The starting design was an antibody Fv modelled against a DUF6968 domain-containing protein from Corynebacterium.

Target: MAFIETPVLQRVLQKLDGSSIEILVSAPVLEGQDWFTNWSIKGLEDGDVNLSSGGIDSMQSMMFALSAIGDRIAAEQQELLFMGSESLQLLRTAPPIEPDLWSASVQAPTA

Starting design: VH: QVQLVQSGAEVKKPGASVKVSCKASGYTFLDYNMHWVRQAPGQGLEWMGYIYIPNGFTKYNEKFRGKATMTSDTSASTAYMELSSLRSDDTAVYYCARDSDTSPSFAYWGQGTTVTVSS VL: DIVMTQSPSTLSASVGDRVTITCKASQDIDDFLAWYQQKPGKAPKLLISDANKLRSGVPSRFSGSGSGTEFTLTISSLQPDDFATYFCQQYYSHPFTFGQGTKLEIK

Backbone model:
Amino acid sequence: MAFIETPVLQRVLQKLDGSSIEILVSAPVLEGQDWFTNWSIKGLEDGDVNLSSGGIDSMQSMMFALSAIGDRIAAEQQELLFMGSESLQLLRTAPPIEPDLWSASVQAPTA
Amino acid sequence: QVQLVQSGAEVKKPGASVKVSCKASGYTFLDYNMHWVRQAPGQGLEWMGYIYIPNGFTKYNEKFRGKATMTSDTSASTAYMELSSLRSDDTAVYYCARDSDTSPSFAYWGQGTTVTVSS
Amino acid sequence: DIVMTQSPSTLSASVGDRVTITCKASQDIDDFLAWYQQKPGKAPKLLISDANKLRSGVPSRFSGSGSGTEFTLTISSLQPDDFATYFCQQYYSHPFTFGQGTKLEIK
């Protein structure tokens, strides 16, 4: 049984050898009082990653999933490309600019 | 290598609170969940919940909601779990644990912190 | 909550024996199951994740199998270091839950 049966979001990244890494994200699902978004990263050298991110509503769980994916990819020591660029344009969890605010960022391509 | 080093044993009276620390090293603290697991004397293991360190999201086992509060200090690479309104049945060993790189199995564990609640 | 039930609760065995510990889930948990070893006064140690993936550094005499609702941990030739308590744990859904444990004792 696949961890992500019906993905709602996908991104493909390239390794330098030309092979691919695939990111899959499921729709958020209510689990008790919290929402969870399952996500996978397939094709990593150390094996596939299958994790979930929680939030207080469906929107928050999705936003947290997207930043968690970016955080996990940033922990990889493999060099990866998105559409030929080293700028992967993935969301990252960032230090908050203001107290009690969640923050995230995306790295823009450099000139 | 990955290490989780917890604060020392605590003896508390009923009604008090206790804050257990778990200092992480050997990995990027901001990339992982931190879980807490308890083990009452002579008993099995009980998952209490987790905090996702980068964004502070917490998921509690409902049994411990209101009893446990999980926080972190990212500048100190340290996770905390506070237990409030202690009772004698809160006497247990409390572990922090980090999930593995690929799944929420617990690849790394702290040494445990014994909390004893007695009058 | 998903209930994880281990059998037997206590197992007496001799060095060199092949032993099998069973873990049953109250619902289908796919292969989202881990096995841990715990010695007295020590933290649990992860042996196996995803039902059958042996953690690096764990002796090859340990193996796991199963999916869905029934899982087994097998030690092919019991060594003195293996006398401990063993726990299964599901991570299919929250709250994550452990089996009650199987104490493996020297006969």
């Amino acid at each position: 049984m696949a961890f992500i049966e019906t993905p709602v979001l996908q991104r493909v990244l390239q390794k330098l050898d030309g092979s691919s890494i695939e990111i899959l994200v499921s729709a958020p699902v209510l689990e008790g009082q919290d929402w969870f978004t399952n996500w996978s990263i397939k094709g990593l050298e150390d094996g596939d990653v299958n994790l979930s991110s929680g939030g207080i509503d469906s929107m928050q769980s999705m936003m947290f999933a997207l930043s968690a994916i970016g955080d996990r990819i940033a922990a990889e020591q493999q060099e990866l490309l998105f559409m030929g660029s080293e700028s992967l344009q993935l969301l990252r969890t960032a230090p908050p600019i203001e107290p009690d605010l969640w923050s995230a960022s995306v790295q823009a391509p450099t000139a | 290598q990955v290490q989780l080093v917890q604060s020392g044993a605590e003896v508390k009276k009923p009604g008090a609170s206790v804050k257990v620390s778990c200092k992480a090293s050997g990995y990027t603290f901001l990339d992982y969940n931190m879980h807490w697991v308890r083990q009452a004397p002579g008993q099995g293991l009980e998952w209490m919940g987790y905090i996702y360190i980068p964004n502070g999201f917490t998921k509690y086992n409902e049994k411990f909601r209101g009893k446990a509060t999980m926080t972190s200090d990212t500048s100190a690479s340290t996770a905390y779990m506070e237990l409030s309104s202690l009772r004698s049945d809160d006497t247990a060993v409390y572990y922090c644990a980090r999930d593995s790189d690929t799944s929420p199995s617990f690849a790394y564990w702290g040494q445990g912190t014994t909390v004893t609640v007695s009058s | 909550d998903i209930v994880m039930t281990q059998s037997p609760s206590t197992l007496s065995a001799s060095v060199g024996d092949r032993v099998t510990i069973t873990c049953k889930a109250s619902q289908d948990i796919d292969d989202f199951l881990a096995w841990y070893q715990q010695k007295p006064g020590k933290a649990p140690k992860l042996l196996i994740s995803d039902a059958n993936k042996l953690r690096s550094g764990v002796p090859s005499r340990f193996s796991g199998s199963g999916s869905g609702t029934e899982f087994t941990l097998t030690i092919s030739s019991l060594q003195p270091d293996d006398f401990a308590t063993y726990f299964c744990q599901q991570y299919y859904s929250h709250p994550f839950t452990f089996g009650q444990g199987t104490k493996l004792e020297i006969k």

All structures and outcomes came from computation, and none was measured experimentally. Binder residues carry H: or L: for the heavy or light chain, each numbered sequentially, while target residues have no prefix.

CDR-H2 supplied much of the interface. H:Y52 rested on A68 and hydrogen-bonded to D71, H:P54 met T93, and H:N55 lay against F64 and W102. H:F57 covered D34, F36, G54 and G55, while H:K59 touched F36 and formed a salt bridge with D34. In CDR-H3, the backbones of H:D101 and H:T102 hydrogen-bonded to R72 and N50 respectively, and H:P104 sat on L51. From the light chain, L:F32 met F3, and L:H94 engaged E31 and F36. This design was the first reference.

The first variant combined F to S at position H:57 with D to L at position L:30, and was predicted to bind far more weakly. It could not be placed reliably on the target. Since L:D30 had only grazed M1, losing the broad aromatic contact of H:F57 was the likelier cause, though the substitutions were not separated.

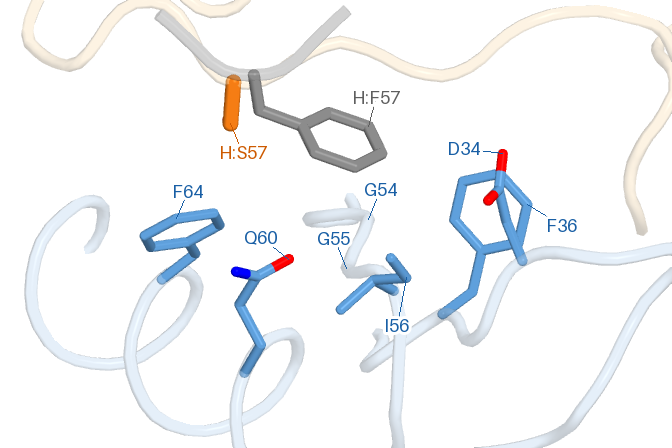
F to S at H:57, with the old side chain gray, the new one orange, and target residues including D34, F36 and G55 blue. Throughout, dashed lines are the polar contacts of just the one model drawn; only those that persist from model to model count as bonds in the text.

With S to N at position H:103, predicted affinity rose. Both side chains merely brushed N50 and L51, so the contacts did not explain the gain. Elsewhere, H:D31 now lay near D71, bringing like charges together. This variant became the reference.

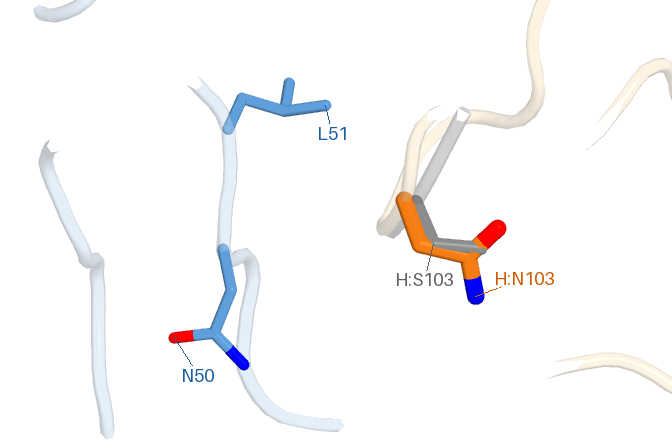
S to N at H:103, beside N50 and L51.

Pairing Y to L at position H:52 with N to I at position H:55 gave a far poorer predicted binder. No dependable complex emerged. Leucine may have failed to replace the ring against A68, or branched isoleucine may have fitted badly where asparagine met F64 and W102.

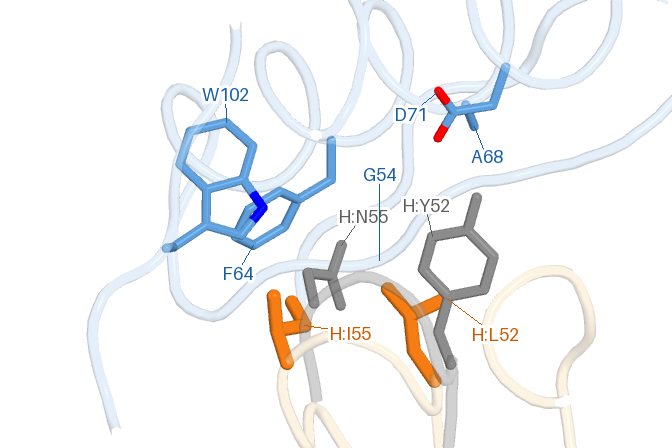
Y to L at H:52 and N to I at H:55, near F64, A68, D71 and W102.

After Y to I at position H:52 and P to H at position H:54, the modelled interaction got much weaker. The binding geometry was again uncertain. Losing the tyrosine on A68 was common to this pair and the previous one, suggesting that it mattered, although histidine might also have crowded the site where proline met T93.

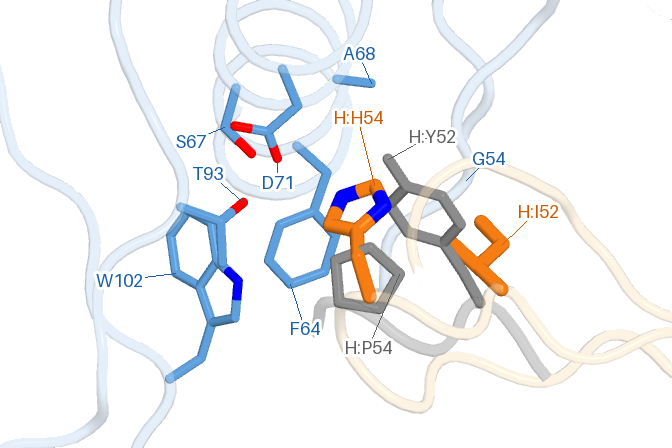
Y to I at H:52 and P to H at H:54, near A68, D71 and T93.

N to F at position H:55 with D to Q at position H:101 left predicted affinity about the same. Phenylalanine met F64 and W102 as asparagine had, and H:Y52 gained contact with F64. Glutamine kept the hydrogen bond to R72, which used the binder's backbone. The reference was retained.

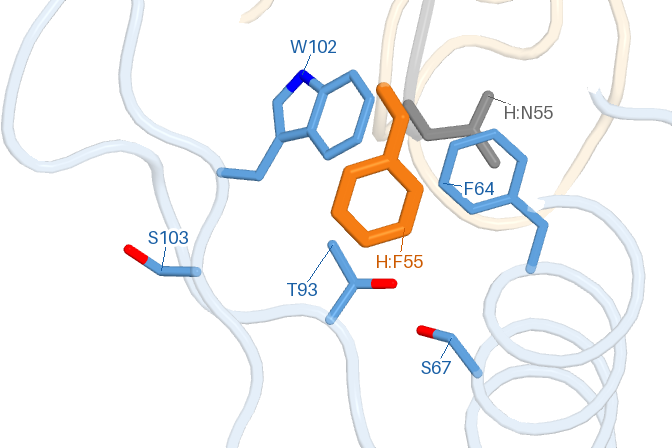
N to F at H:55, with F64 and W102.

A variant carrying N to D at position H:55 and D to N at position H:99 was predicted to bind much more weakly. It yielded no trustworthy placement. H:D99 had lacked a steady target contact, whereas H:N55 had lain against F64 and W102. Burying a charge against those rings could be costly, but this pair alone could not establish that.

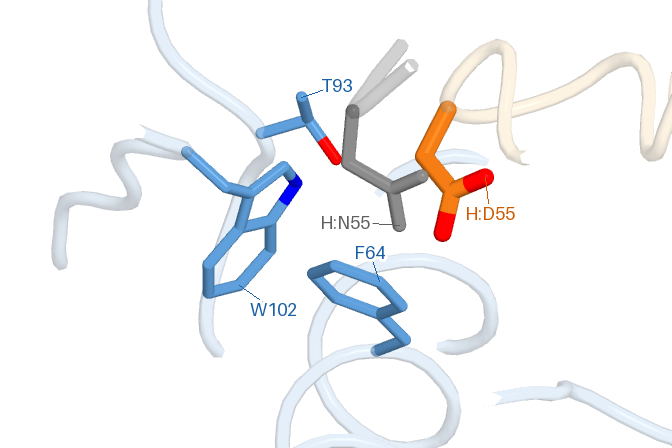
N to D at H:55, with F64, T93 and W102.

With F to L at position H:57 and D to S at position H:101, predicted affinity fell sharply. The binder found no reliable position on the target. The backbone bond from H:101 to R72 had already survived a side-chain change, so suspicion fell on leucine, which lacks the flat ring that had covered D34, F36, G54, G55 and F64.

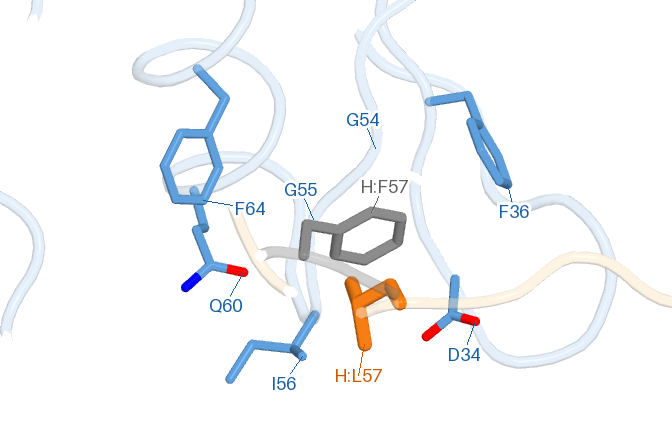
F to L at H:57, with D34, F36, G54, G55 and F64.

P to S at position H:104 made little difference to the modelled interaction. Proline's contact with L51 gave way to glancing contacts with N50 and L51, suggesting that its ring was dispensable. The substitution was not kept.

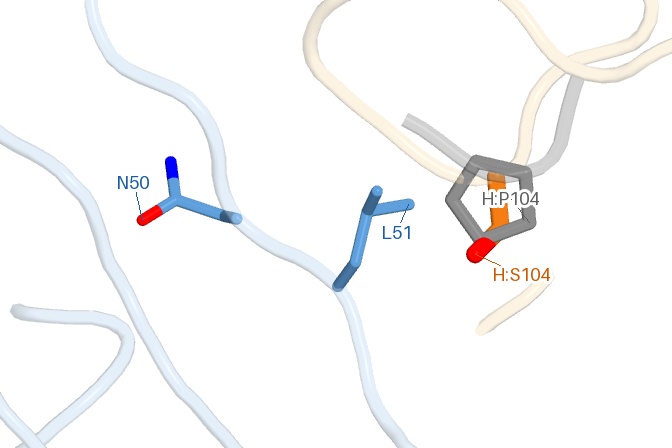
P to S at H:104, beside N50 and L51.

P to G at position H:54 together with D to N at position H:101 produced a better predicted binder. Glycine only skimmed T93 and W102, where proline had rested on T93, and asparagine kept the backbone bond to R72. These contacts offered no clear reason for the gain. Both substitutions entered the reference.

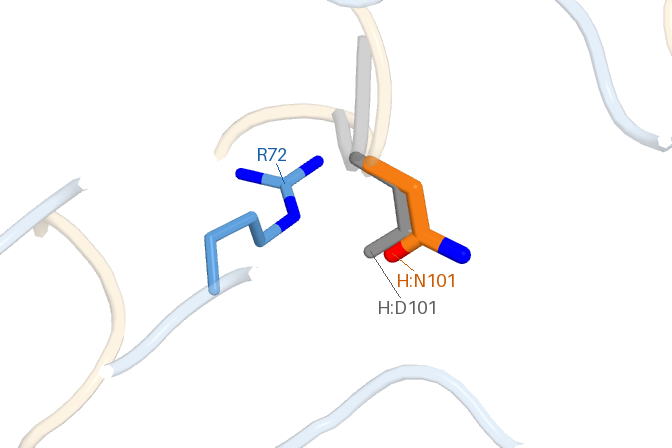
D to N at H:101, beside R72.

The variant with D to A at position H:31 and T to N at position H:102 was predicted to bind far more tightly. Alanine settled against D71, where aspartate had presumably been repelled, while H:L30 gained contact with D71 and H:Y52 with A68. At H:102, threonine had leaned on D48 and V49, whereas asparagine hydrogen-bonded to the backbone of D46, G47 and D48 and kept the backbone bond to N50. An amide suits the exposed backbone of such a loop, but either substitution could have driven the gain. Both were carried forward.

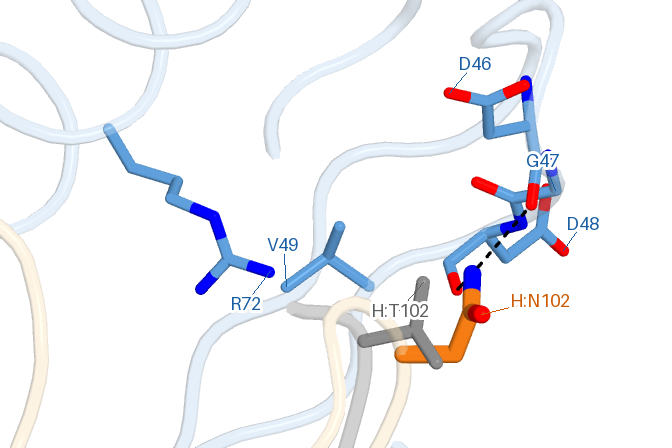
T to N at H:102, with D46, G47, D48 and V49.

Predicted affinity held steady after T to Y at position H:28. Tyrosine kept the contact with A75 and added a hydrogen bond to R92, and H:N102 came against D48. The new bond may have done little more than replace bonds to water. Threonine stayed.

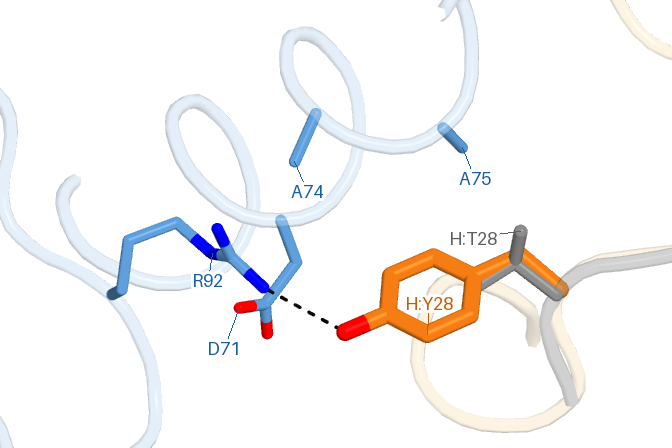
T to Y at H:28, near A75 and R92.

Combining F to Y at position H:57 with P to E at position H:104 gave a comparable predicted binder. Tyrosine preserved the ring contacts with F36, G54, G55 and F64 and hydrogen-bonded to D34, while glutamate took proline's place on L51. H:K59 lost its salt bridge to D34 as H:D99 gained one to R72, so gains and losses may have cancelled. Neither substitution was kept.

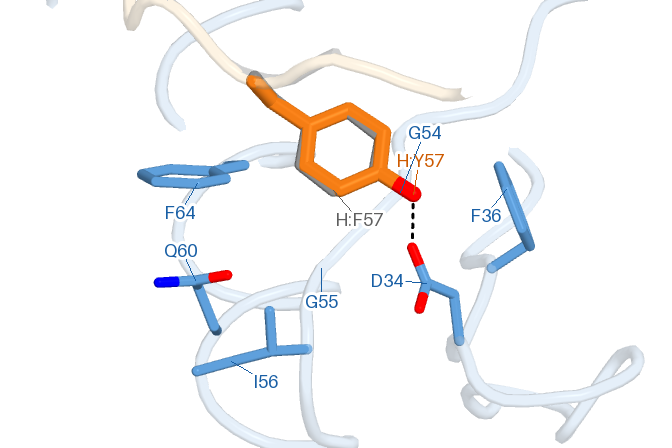
F to Y at H:57, with D34, F36, G54, G55 and F64.

D to W at position L:30 left the modelled interaction about as strong as before. Tryptophan lay against M1, which aspartate had only grazed, but contact with the end of the target chain apparently added little. The reference stood.

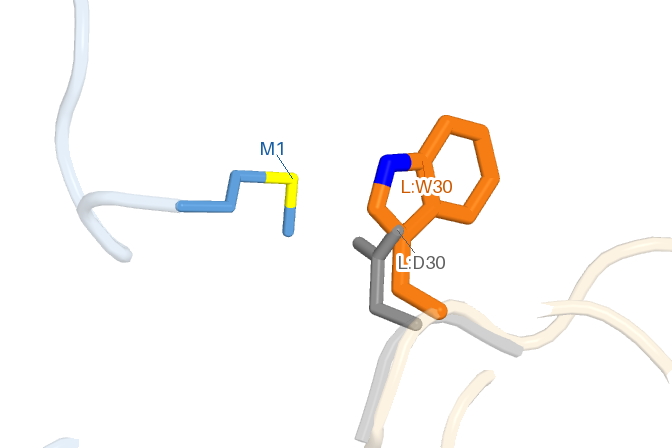
D to W at L:30, beside M1.

With N to Y at position H:55, predicted affinity fell. Tyrosine still met F64 and W102 and added a hydrogen bond to S53, so no lost contact explained the drop. Since phenylalanine had been tolerated in an earlier pair, the extra hydroxyl may have been awkward to accommodate. Asparagine remained.

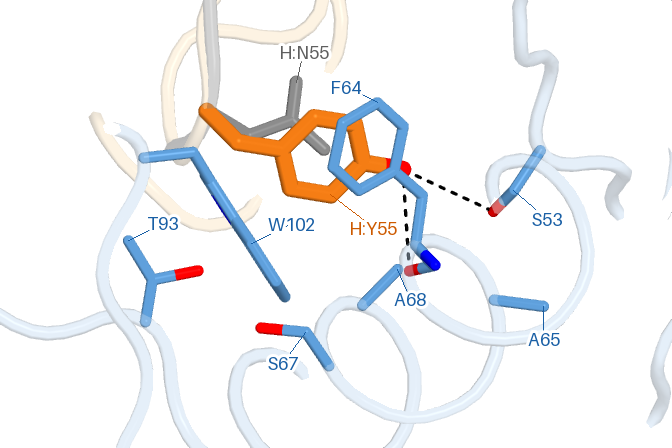
N to Y at H:55, with S53, F64 and W102.

D to N at position H:99, made alone, strengthened the modelled interaction. Both residues only brushed L51, while H:N102 gained contact with D48 and H:Y52 lost its hydrogen bond to D71. Shedding a negative charge near an acidic target surface may have helped, though the contacts did not show this. The result also pointed to aspartate at H:55 as the trouble in the earlier pair containing this substitution. This variant became the reference.

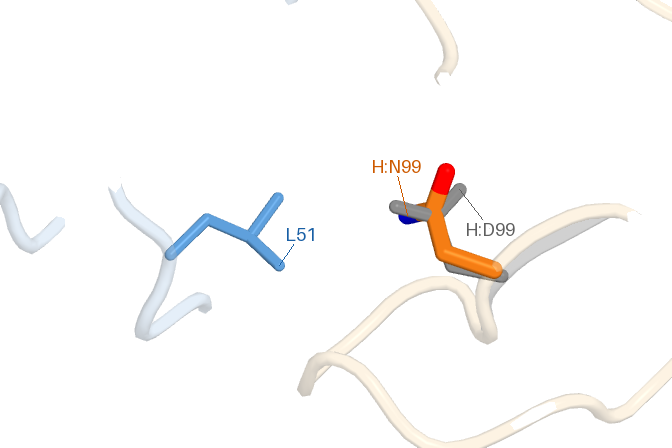
D to N at H:99, beside L51.

That reference was the best design overall and was predicted to bind far more tightly than the start. It carried D to A at H:31, P to G at H:54, D to N at H:99 and H:101, T to N at H:102, and S to N at H:103.

Final design: VH: QVQLVQSGAEVKKPGASVKVSCKASGYTFLAYNMHWVRQAPGQGLEWMGYIYIGNGFTKYNEKFRGKATMTSDTSASTAYMELSSLRSDDTAVYYCARNSNNNPSFAYWGQGTTVTVSS VL: DIVMTQSPSTLSASVGDRVTITCKASQDIDDFLAWYQQKPGKAPKLLISDANKLRSGVPSRFSGSGSGTEFTLTISSLQPDDFATYFCQQYYSHPFTFGQGTKLEIK

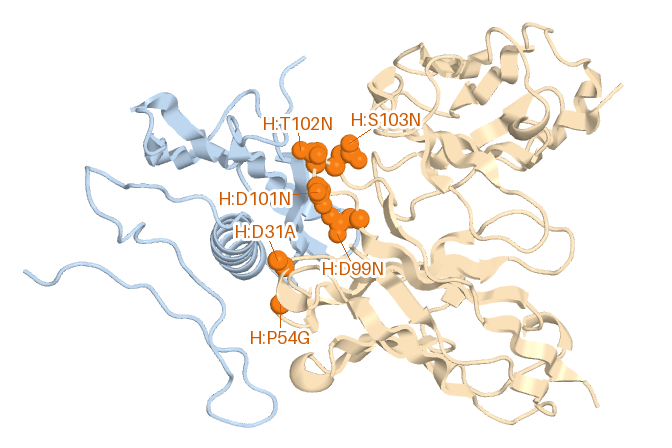
The final complex, with the target pale blue, the binder pale orange, and the side chains that differ from the start as orange spheres.

Against this target, the predictions favored an aromatic core in CDR-H2: tyrosine at H:52 against A68, and phenylalanine or tyrosine at H:57 over F36, G54, G55 and F64. Beside these, they favored glycine at H:54, whose backbone bonded to W102 in the final model, and neutral asparagine at H:55. They also favored a small uncharged residue at H:31 facing D71 and asparagines in CDR-H3, with H:N102 bonding to the loop from D46 to D48, although the choices at H:31, H:54, H:101 and H:102 were tested only in pairs. H:K59, L:F32 and L:H94 supplied contacts but were never varied, and the substitutions at H:28, H:104 and L:30 brought no predicted gain. The models argued against losing the ring at H:52 or H:57, against aspartate, tyrosine and possibly isoleucine at H:55, and against acidic side chains at H:99 and probably H:31.